# Editing an antibody against a Phaeovulum DUF3572 family protein

The target, a DUF3572 family protein from Phaeovulum (possibly one domain of it): MRIGQDTAEDLAASATIWLAGDPEIAGGFLSATGLAPEDLAQVAGDRGFLLAVLDYLLQRDDWVLAFARDQGIDPALPMLARQVLAGRAGMNWT

The starting Fv, with heavy chain (HC) and light chain (LC) each numbered sequentially: VH: EVQLQESGPSLVKPSQTLSLTCSVTGDSITDGRWNWIRKFPGNKLEYMGYIYYEDYTYYNPSLESRISITRDTSKNQYYLQLNSVTTEDTATYFCARTVLAKNSLYWGQGTTLTVSS VL: QAVVTQESALTTSPGETVTLTCRSSTGAVTLFPGLNWVQEKPDHLFTGLIGGISNRFPGVPARFSGSLIGDKAALTITGAQTEDEAIYFCALWTPKLRVFGGGTKLTVL

The two are predicted to dock like this:
Amino acid sequence: MRIGQDTAEDLAASATIWLAGDPEIAGGFLSATGLAPEDLAQVAGDRGFLLAVLDYLLQRDDWVLAFARDQGIDPALPMLARQVLAGRAGMNWT
Amino acid sequence: EVQLQESGPSLVKPSQTLSLTCSVTGDSITDGRWNWIRKFPGNKLEYMGYIYYEDYTYYNPSLESRISITRDTSKNQYYLQLNSVTTEDTATYFCARTVLAKNSLYWGQGTTLTVSS
Amino acid sequence: QAVVTQESALTTSPGETVTLTCRSSTGAVTLFPGLNWVQEKPDHLFTGLIGGISNRFPGVPARFSGSLIGDKAALTITGAQTEDEAIYFCALWTPKLRVFGGGTKLTVL
Repeated sequence: MRIGQDTAEDLAASATIWLAGDPEIAGGFLSATGLAPEDLAQVAGDRGFLLAVLDYLLQRDDWVLAFARDQGIDPALPMLARQVLAGRAGMNWT
Repeated sequence: EVQLQESGPSLVKPSQTLSLTCSVTGDSITDGRWNWIRKFPGNKLEYMGYIYYEDYTYYNPSLESRISITRDTSKNQYYLQLNSVTTEDTATYFCARTVLAKNSLYWGQGTTLTVSS
Repeated sequence: QAVVTQESALTTSPGETVTLTCRSSTGAVTLFPGLNWVQEKPDHLFTGLIGGISNRFPGVPARFSGSLIGDKAALTITGAQTEDEAIYFCALWTPKLRVFGGGTKLTVL
């Protein structure tokens, strides 16, 4: 299964919005990454940020399932999006 | 350059089904999110829903019982169907492309549809 | 159930700085990076301005900036121009909410 670049980036941006809607999950992300709360307002365009969001989401199967339900998508899609965003850098990851 | 153009009837009778087409040029509808938005008389906007990769859809809960969004990737078109319309569905209908990660929002020109006896 | 509230109208003058605000009834917008600002000019001409809180869309003039002010999102036009006379909508794009504000009519005299 292959997804396009824009689809992958849009999914990651949606994941950012999803985690920002839950203060506990957002707080954990900020703690894990060292980011300030205002950095969540900088959602679009930053590939490194979007990749970090997907990596964080993918640590918990229950989060992936909840996000996929909210989006109405296949739970496998966040991992595919992560792989697309990793791109050329992702060659070192797989 | 992505361009979106709405087409369909300008008049529909109450209780009938509204059907609109968005024709897309300059990019493939297989990538990104493809939306329907309407603007009522009185300048209120309502987000209706989107179609996404592998025909995943999201619908505004207020419309969920009546709305269907589909696509034909071979024609690079996506469609809005709204069942059981009333005069309250009279609006200008827009197709729109959003890609949140690219901060991109492309609107069609809009097509006005009147629901009247 | 969510209501997005904007000023109904604002008046400014060329060269002035004006700020439009957007508030959600379901809570502070500080946790909703899916906020967008769009401009509507005559004949249904819609142009996206800001995605997230502060990210300008490509081609949008630098005089448009987005920010947070308390529990509200803000669109600031620094050095307003006569062509900025328009209706400005904020839109909340979250997994659970897809709503527009009522729009702010900006008059530039």

All structures and binding outcomes here are computer predictions, not measurements.

## HC D31S and A101D

HC D31 hydrogen-bonded to target T7 and the backbone of D6 and T7, while HC A101 rested against target E9. Per the model, the edits probably lowered affinity sharply. No reliable pose emerged. Serine may have been too short for those bonds, or D101 may have repelled E9.

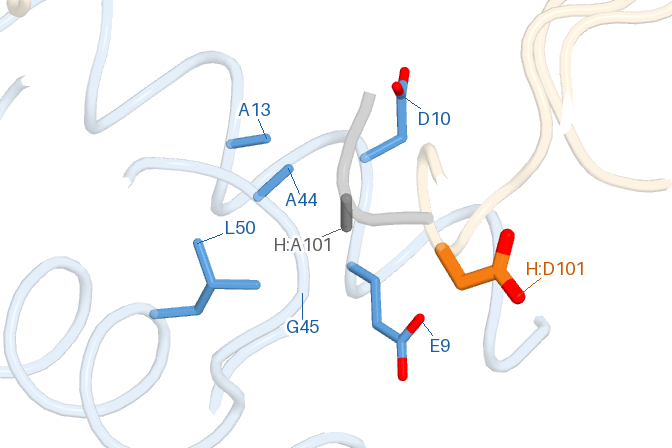
HC A101D overlaid on the parent's pose near target E9, D10 and A13, with the old side chain gray, the new one orange and target residues blue. Each close-up shows one of several predicted models, with close polar atoms joined by dashes; the description keeps to bonds found in a majority of the models.

## HC D31H, LC G52M and T94Q

HC D31 lay against target G4 and D6; LC G52 grazed target A41 and V43, and LC T94 grazed I17. Predicted binding under these edits was severely impaired. The model could not place the antibody convincingly. Losing D31's hydrogen bonds was one possible cause, crowding by methionine another.

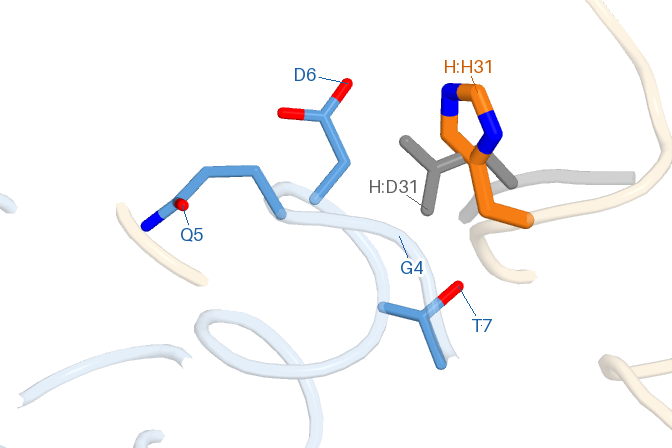
HC D31H overlaid on the parent's pose beside target G4, Q5, D6 and T7.

## HC A101D and K102Y, LC G34S

HC A101 touched target E9, HC K102 formed a salt bridge with D6, and LC G34 brushed I17. Basically, these edits pushed predicted binding steeply downward. The pose was again uncertain. Adding an acid and removing a base plausibly suited this acidic helix poorly.

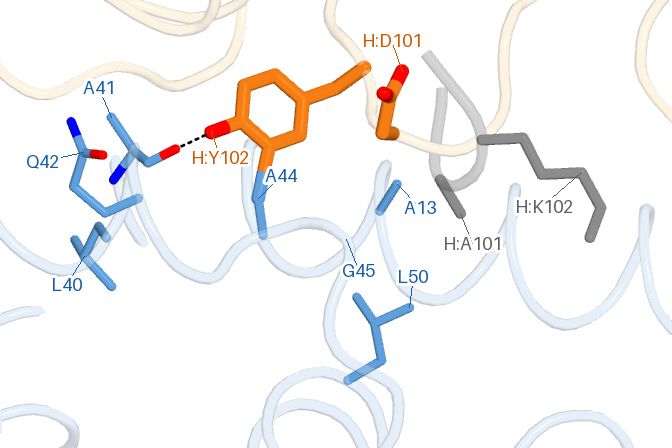
HC A101D and K102Y with target A13, A44, G45 and L50.

## LC T94L and P95G

LC T94 skimmed target I17, and LC P95 packed against I17 and W18. Once the edits were introduced, the modelled antibody bound about as tightly as before. L94 still skimmed I17, while G95 only grazed I17, D70 and Q71, suggesting that proline's packing was dispensable. The parent stayed.

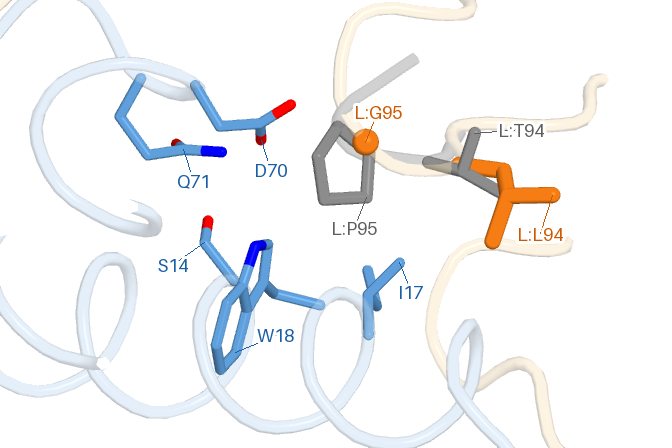
LC T94L and P95G near target I17, W18, D70 and Q71.

## HC Y53W and A101H

HC Y53 lay across target M1, R2, I3, T7 and L77 and hydrogen-bonded to R2's backbone; HC A101 met E9. Given these edits, the antibody was expected to bind much the same. W53 kept the packing without the bond, and H101 hydrogen-bonded to target D6. Gains and losses perhaps cancelled, and the parent stayed.

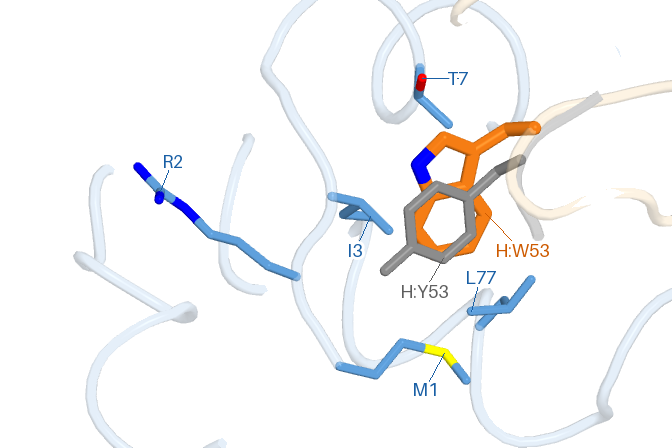
HC Y53W against target M1, R2, I3, T7 and L77.

## HC Y52F, LC F32S and K96R

HC Y52 touched target T7 and hydrogen-bonded to its backbone. LC F32 had no steady contact, and LC K96 grazed target D70. Per the model, the edits probably boosted affinity, making this the new parent. F52 packed against target T7, L11 and I73, R96 formed a salt bridge with D70, and S32 remained free. Hydrophobic packing and charge pairing could both have helped.

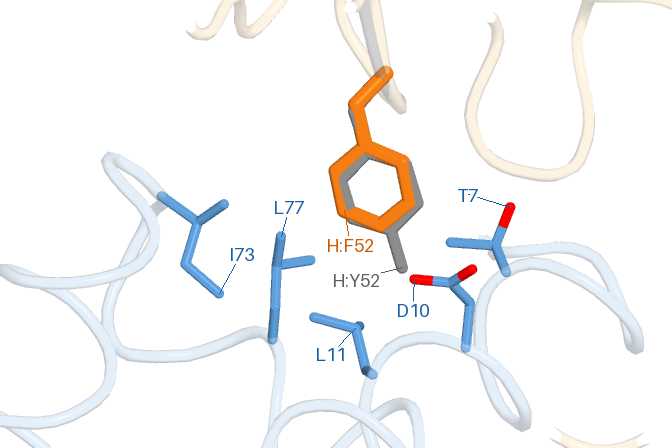
HC Y52F among target T7, D10, L11 and I73.

## LC P33K and G34Y

LC P33 sat against target T16, I17, A20, L40 and A41, while LC G34 brushed I17. Predicted binding under these edits was impaired. Y34 packed against I17, but K33 touched only A41 and V43. A charged side chain probably fitted proline's largely nonpolar site poorly.

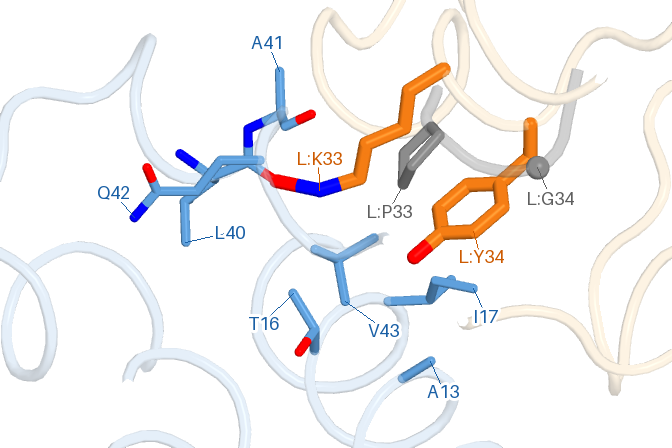
LC P33K and G34Y near target T16, I17, A41 and V43, with the parent overlaid on the new pose.

## HC Y53F and V99Y

In this parent, HC Y53 touched target M1, I3, T7 and L77, and HC V99 had no steady partner. Basically, the pair pushed predicted binding upward and was carried forward. F53 kept those contacts and added R2, while Y99 reached target D6. The hydroxyl at 53 seemed unnecessary, and the larger side chain at 99 may have filled a gap.

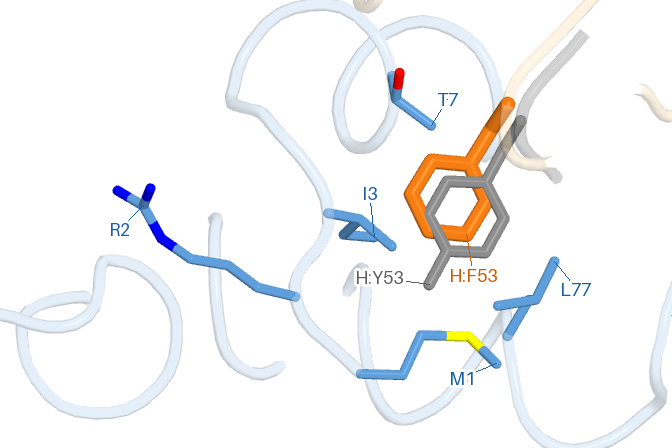
HC Y53F against target M1, R2, I3, T7 and L77.

## HC F52S and Y99K

HC F52 packed against target T7, D10 and L11, and HC Y99 against D6. Once these edits were introduced, the antibody became a weaker binder in the model. K99 formed a salt bridge with D6, but S52 lost steady contact and HC F53 left M1. The new charge pair apparently could not replace the aromatic packing.

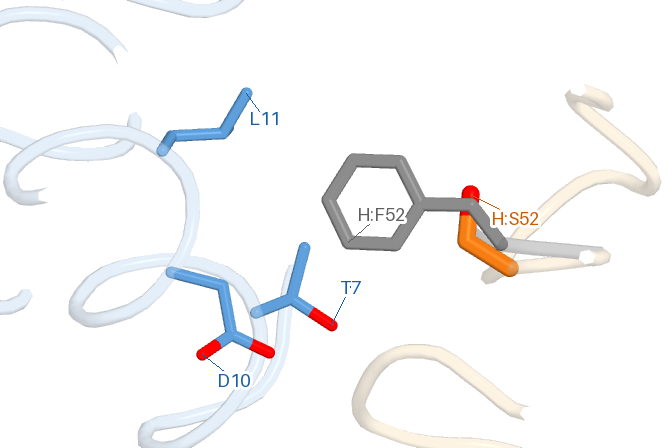
HC F52S beside target T7, D10 and L11.

## HC K102R and LC R98F

HC K102 now paired with target E9, whereas LC R98 had no steady contact. Given these edits, the antibody was predicted to bind better, and it became the parent. R102 paired with target D6, and F98 made no lasting contact. Elsewhere, HC L100 gained packing on D10 and LC W93 on I17, though LC R96 lost its salt bridge. The benefit may have been partly indirect.

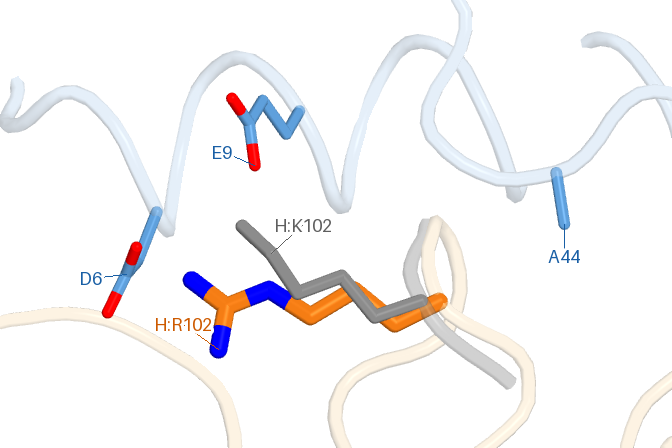
HC K102R near target D6, E9 and A44.

## HC D31N and LC R96Y

HC D31 held its hydrogen bonds at target D6 and T7, despite sharing D6's charge. LC R96 bonded to the backbone of target D70 and Q71. Per the model, the edits probably lowered affinity greatly. N31 bonded to T7 and G4's backbone but lost the D6 and T7 backbone bonds, and Y96 merely touched D70. Those lost bonds likely outweighed any relief from repulsion.

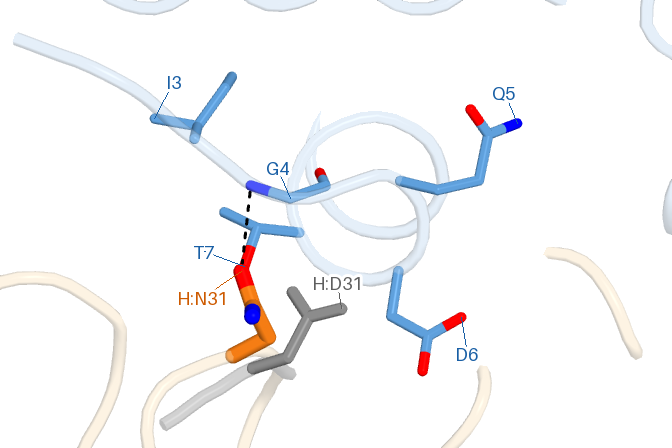
HC D31N beside target G4, D6 and T7.

## HC R33K and LC S32D

HC R33 formed a salt bridge with target D10 and a hydrogen bond with S14; LC S32 had no steady partner. Computed binding under these edits was badly impaired. The pose shifted, with K33 bonding to target Q71's backbone and D32 still unengaged. Lysine kept the charge but probably could not span D10 and S14 as arginine's broad guanidinium group had.

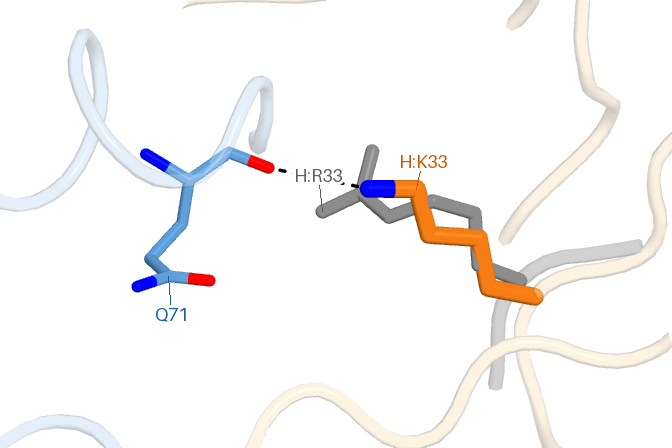
HC R33K near target Q71, with the parent overlaid on the new pose.

## HC D31F, F53Y and E54L

HC D31 bonded to target D6 and T7, HC F53 covered M1, I3, T7 and L77, and HC E54 had no steady contact. Basically, the trio pushed predicted binding far downward. No trustworthy pose remained. Earlier parents had tolerated Y53, so suspicion fell mainly on F31, whose ring cannot reproduce aspartate's hydrogen bonds.

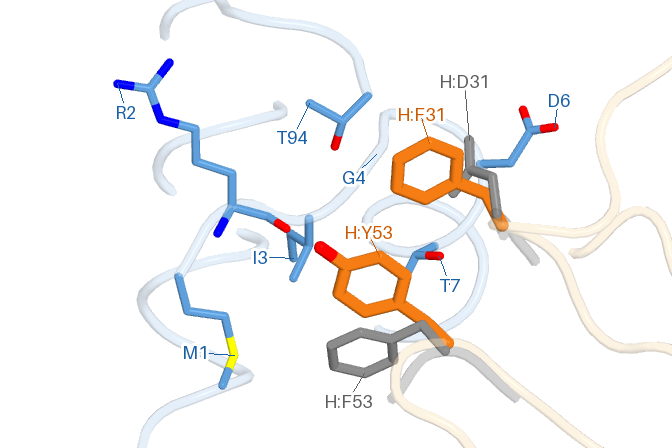
HC D31F and F53Y overlaid on the parent's pose near target M1, I3, D6 and T7.

## LC L31Y, G34E and T94M

LC L31 touched target P37, while LC G34 and T94 grazed I17. Once the edits were introduced, the modelled antibody was neither noticeably tighter nor weaker. Y31 brushed P37, L40 and A41, E34 packed against I17, and M94 lost contact. These positions seemed peripheral, and the parent stayed.

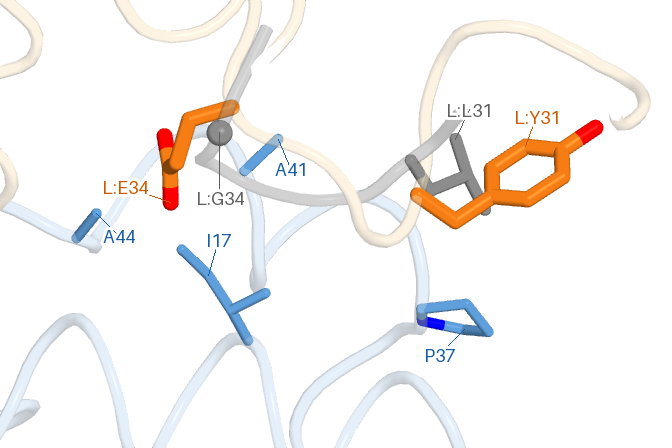
LC L31Y and G34E near target I17, P37 and A41.

## HC Y56R and Y99F

HC Y56 touched target G72, I73 and L77 and bonded to D74's backbone; HC Y99 grazed D6. Given these edits, the antibody was expected to bind about equally well. R56 touched I73 and bonded to G72's backbone, while F99 packed against D6. Similar contacts apparently substituted for the old ones, and the parent stayed.

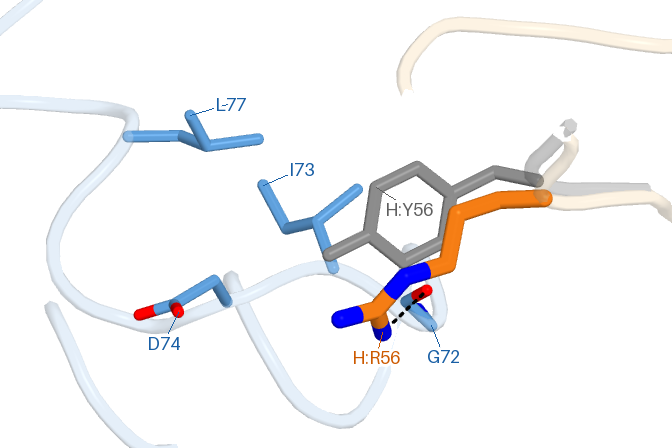
HC Y56R beside target G72, I73, D74 and L77.

## HC E54D and A101P

HC E54 had no steady contact, while HC A101 touched target E9 and shared a backbone hydrogen bond with G45. Per the model, the edits probably cut affinity drastically. No dependable pose was found. Proline lacks a backbone NH and restricts loop shape, so it may have disrupted the fit at G45.

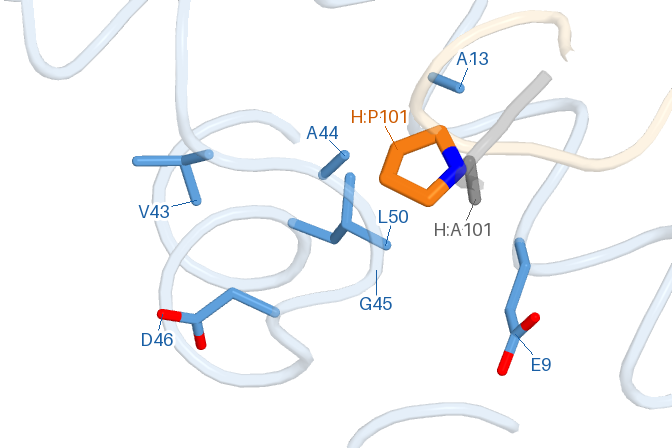
HC A101P overlaid on the parent's pose near target E9, A44 and G45.

## HC E54G and LC P33I

HC E54 lacked a steady partner, and LC P33 touched target T16 and I17. Predicted binding under these edits was improved, and both were kept. I33 packed against target A13, T16, I17 and A44, while G54 made no lasting contact. Isoleucine probably filled this nonpolar patch better, though removing an acid near an acidic target could also have helped.

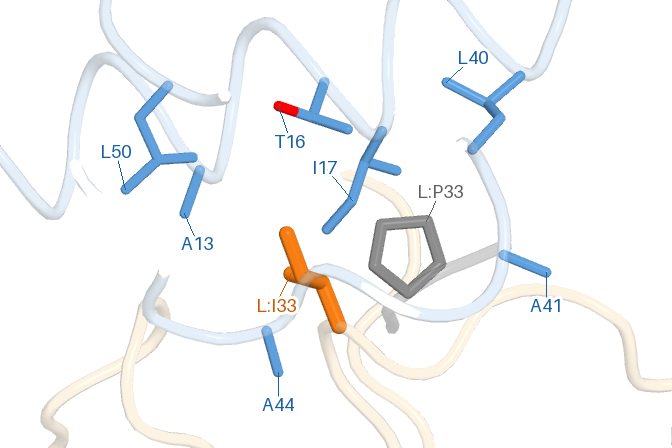
LC P33I among target A13, T16, I17 and A44.

## What the predictions favor

The best design combined HC Y52F, Y53F, E54G, V99Y and K102R with LC F32S, P33I, K96R and R98F. Its predicted binding was far better than the start's, with a confidently modelled interface.

Its sequence: VH: EVQLQESGPSLVKPSQTLSLTCSVTGDSITDGRWNWIRKFPGNKLEYMGYIFFGDYTYYNPSLESRISITRDTSKNQYYLQLNSVTTEDTATYFCARTYLARNSLYWGQGTTLTVSS VL: QAVVTQESALTTSPGETVTLTCRSSTGAVTLSIGLNWVQEKPDHLFTGLIGGISNRFPGVPARFSGSLIGDKAALTITGAQTEDEAIYFCALWTPRLFVFGGGTKLTVL

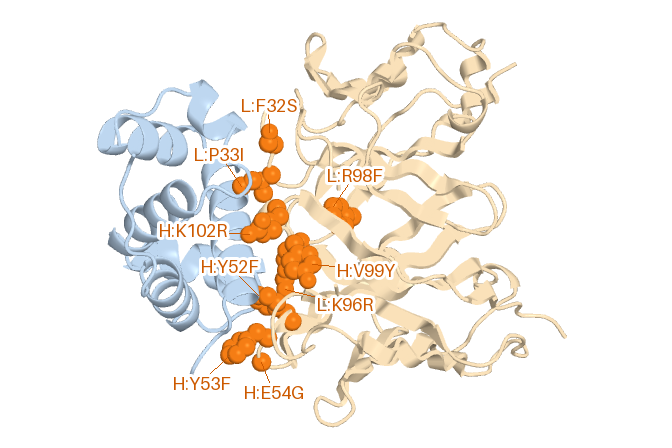
The final complex, with the target pale blue, the binder pale orange and side chains that differ from the start as orange spheres.

No edit was tested alone, so individual preferences remain inferences. Along the target's first helix, the predictions favor aspartate at HC 31 for hydrogen bonds to D6 and T7, arginine at HC 33 for D10 and S14, and the unedited HC R97 for its salt bridge with D6.

Around that polar core, they favor phenylalanine at HC 52 against target L11 and at HC 53 against I3 and L77, an aromatic at HC 99 beside D6, and isoleucine at LC 33 against A13 and I17. Arginine suits LC 96, beside the backbone of D70 and Q71, and HC 102, near the acidic helix.

They argue against replacing HC D31, even with asparagine, or swapping HC R33 for lysine. Serine at HC 52, aspartate or proline at HC 101, and lysine at LC 33 also appeared only in designs with weaker predicted binding.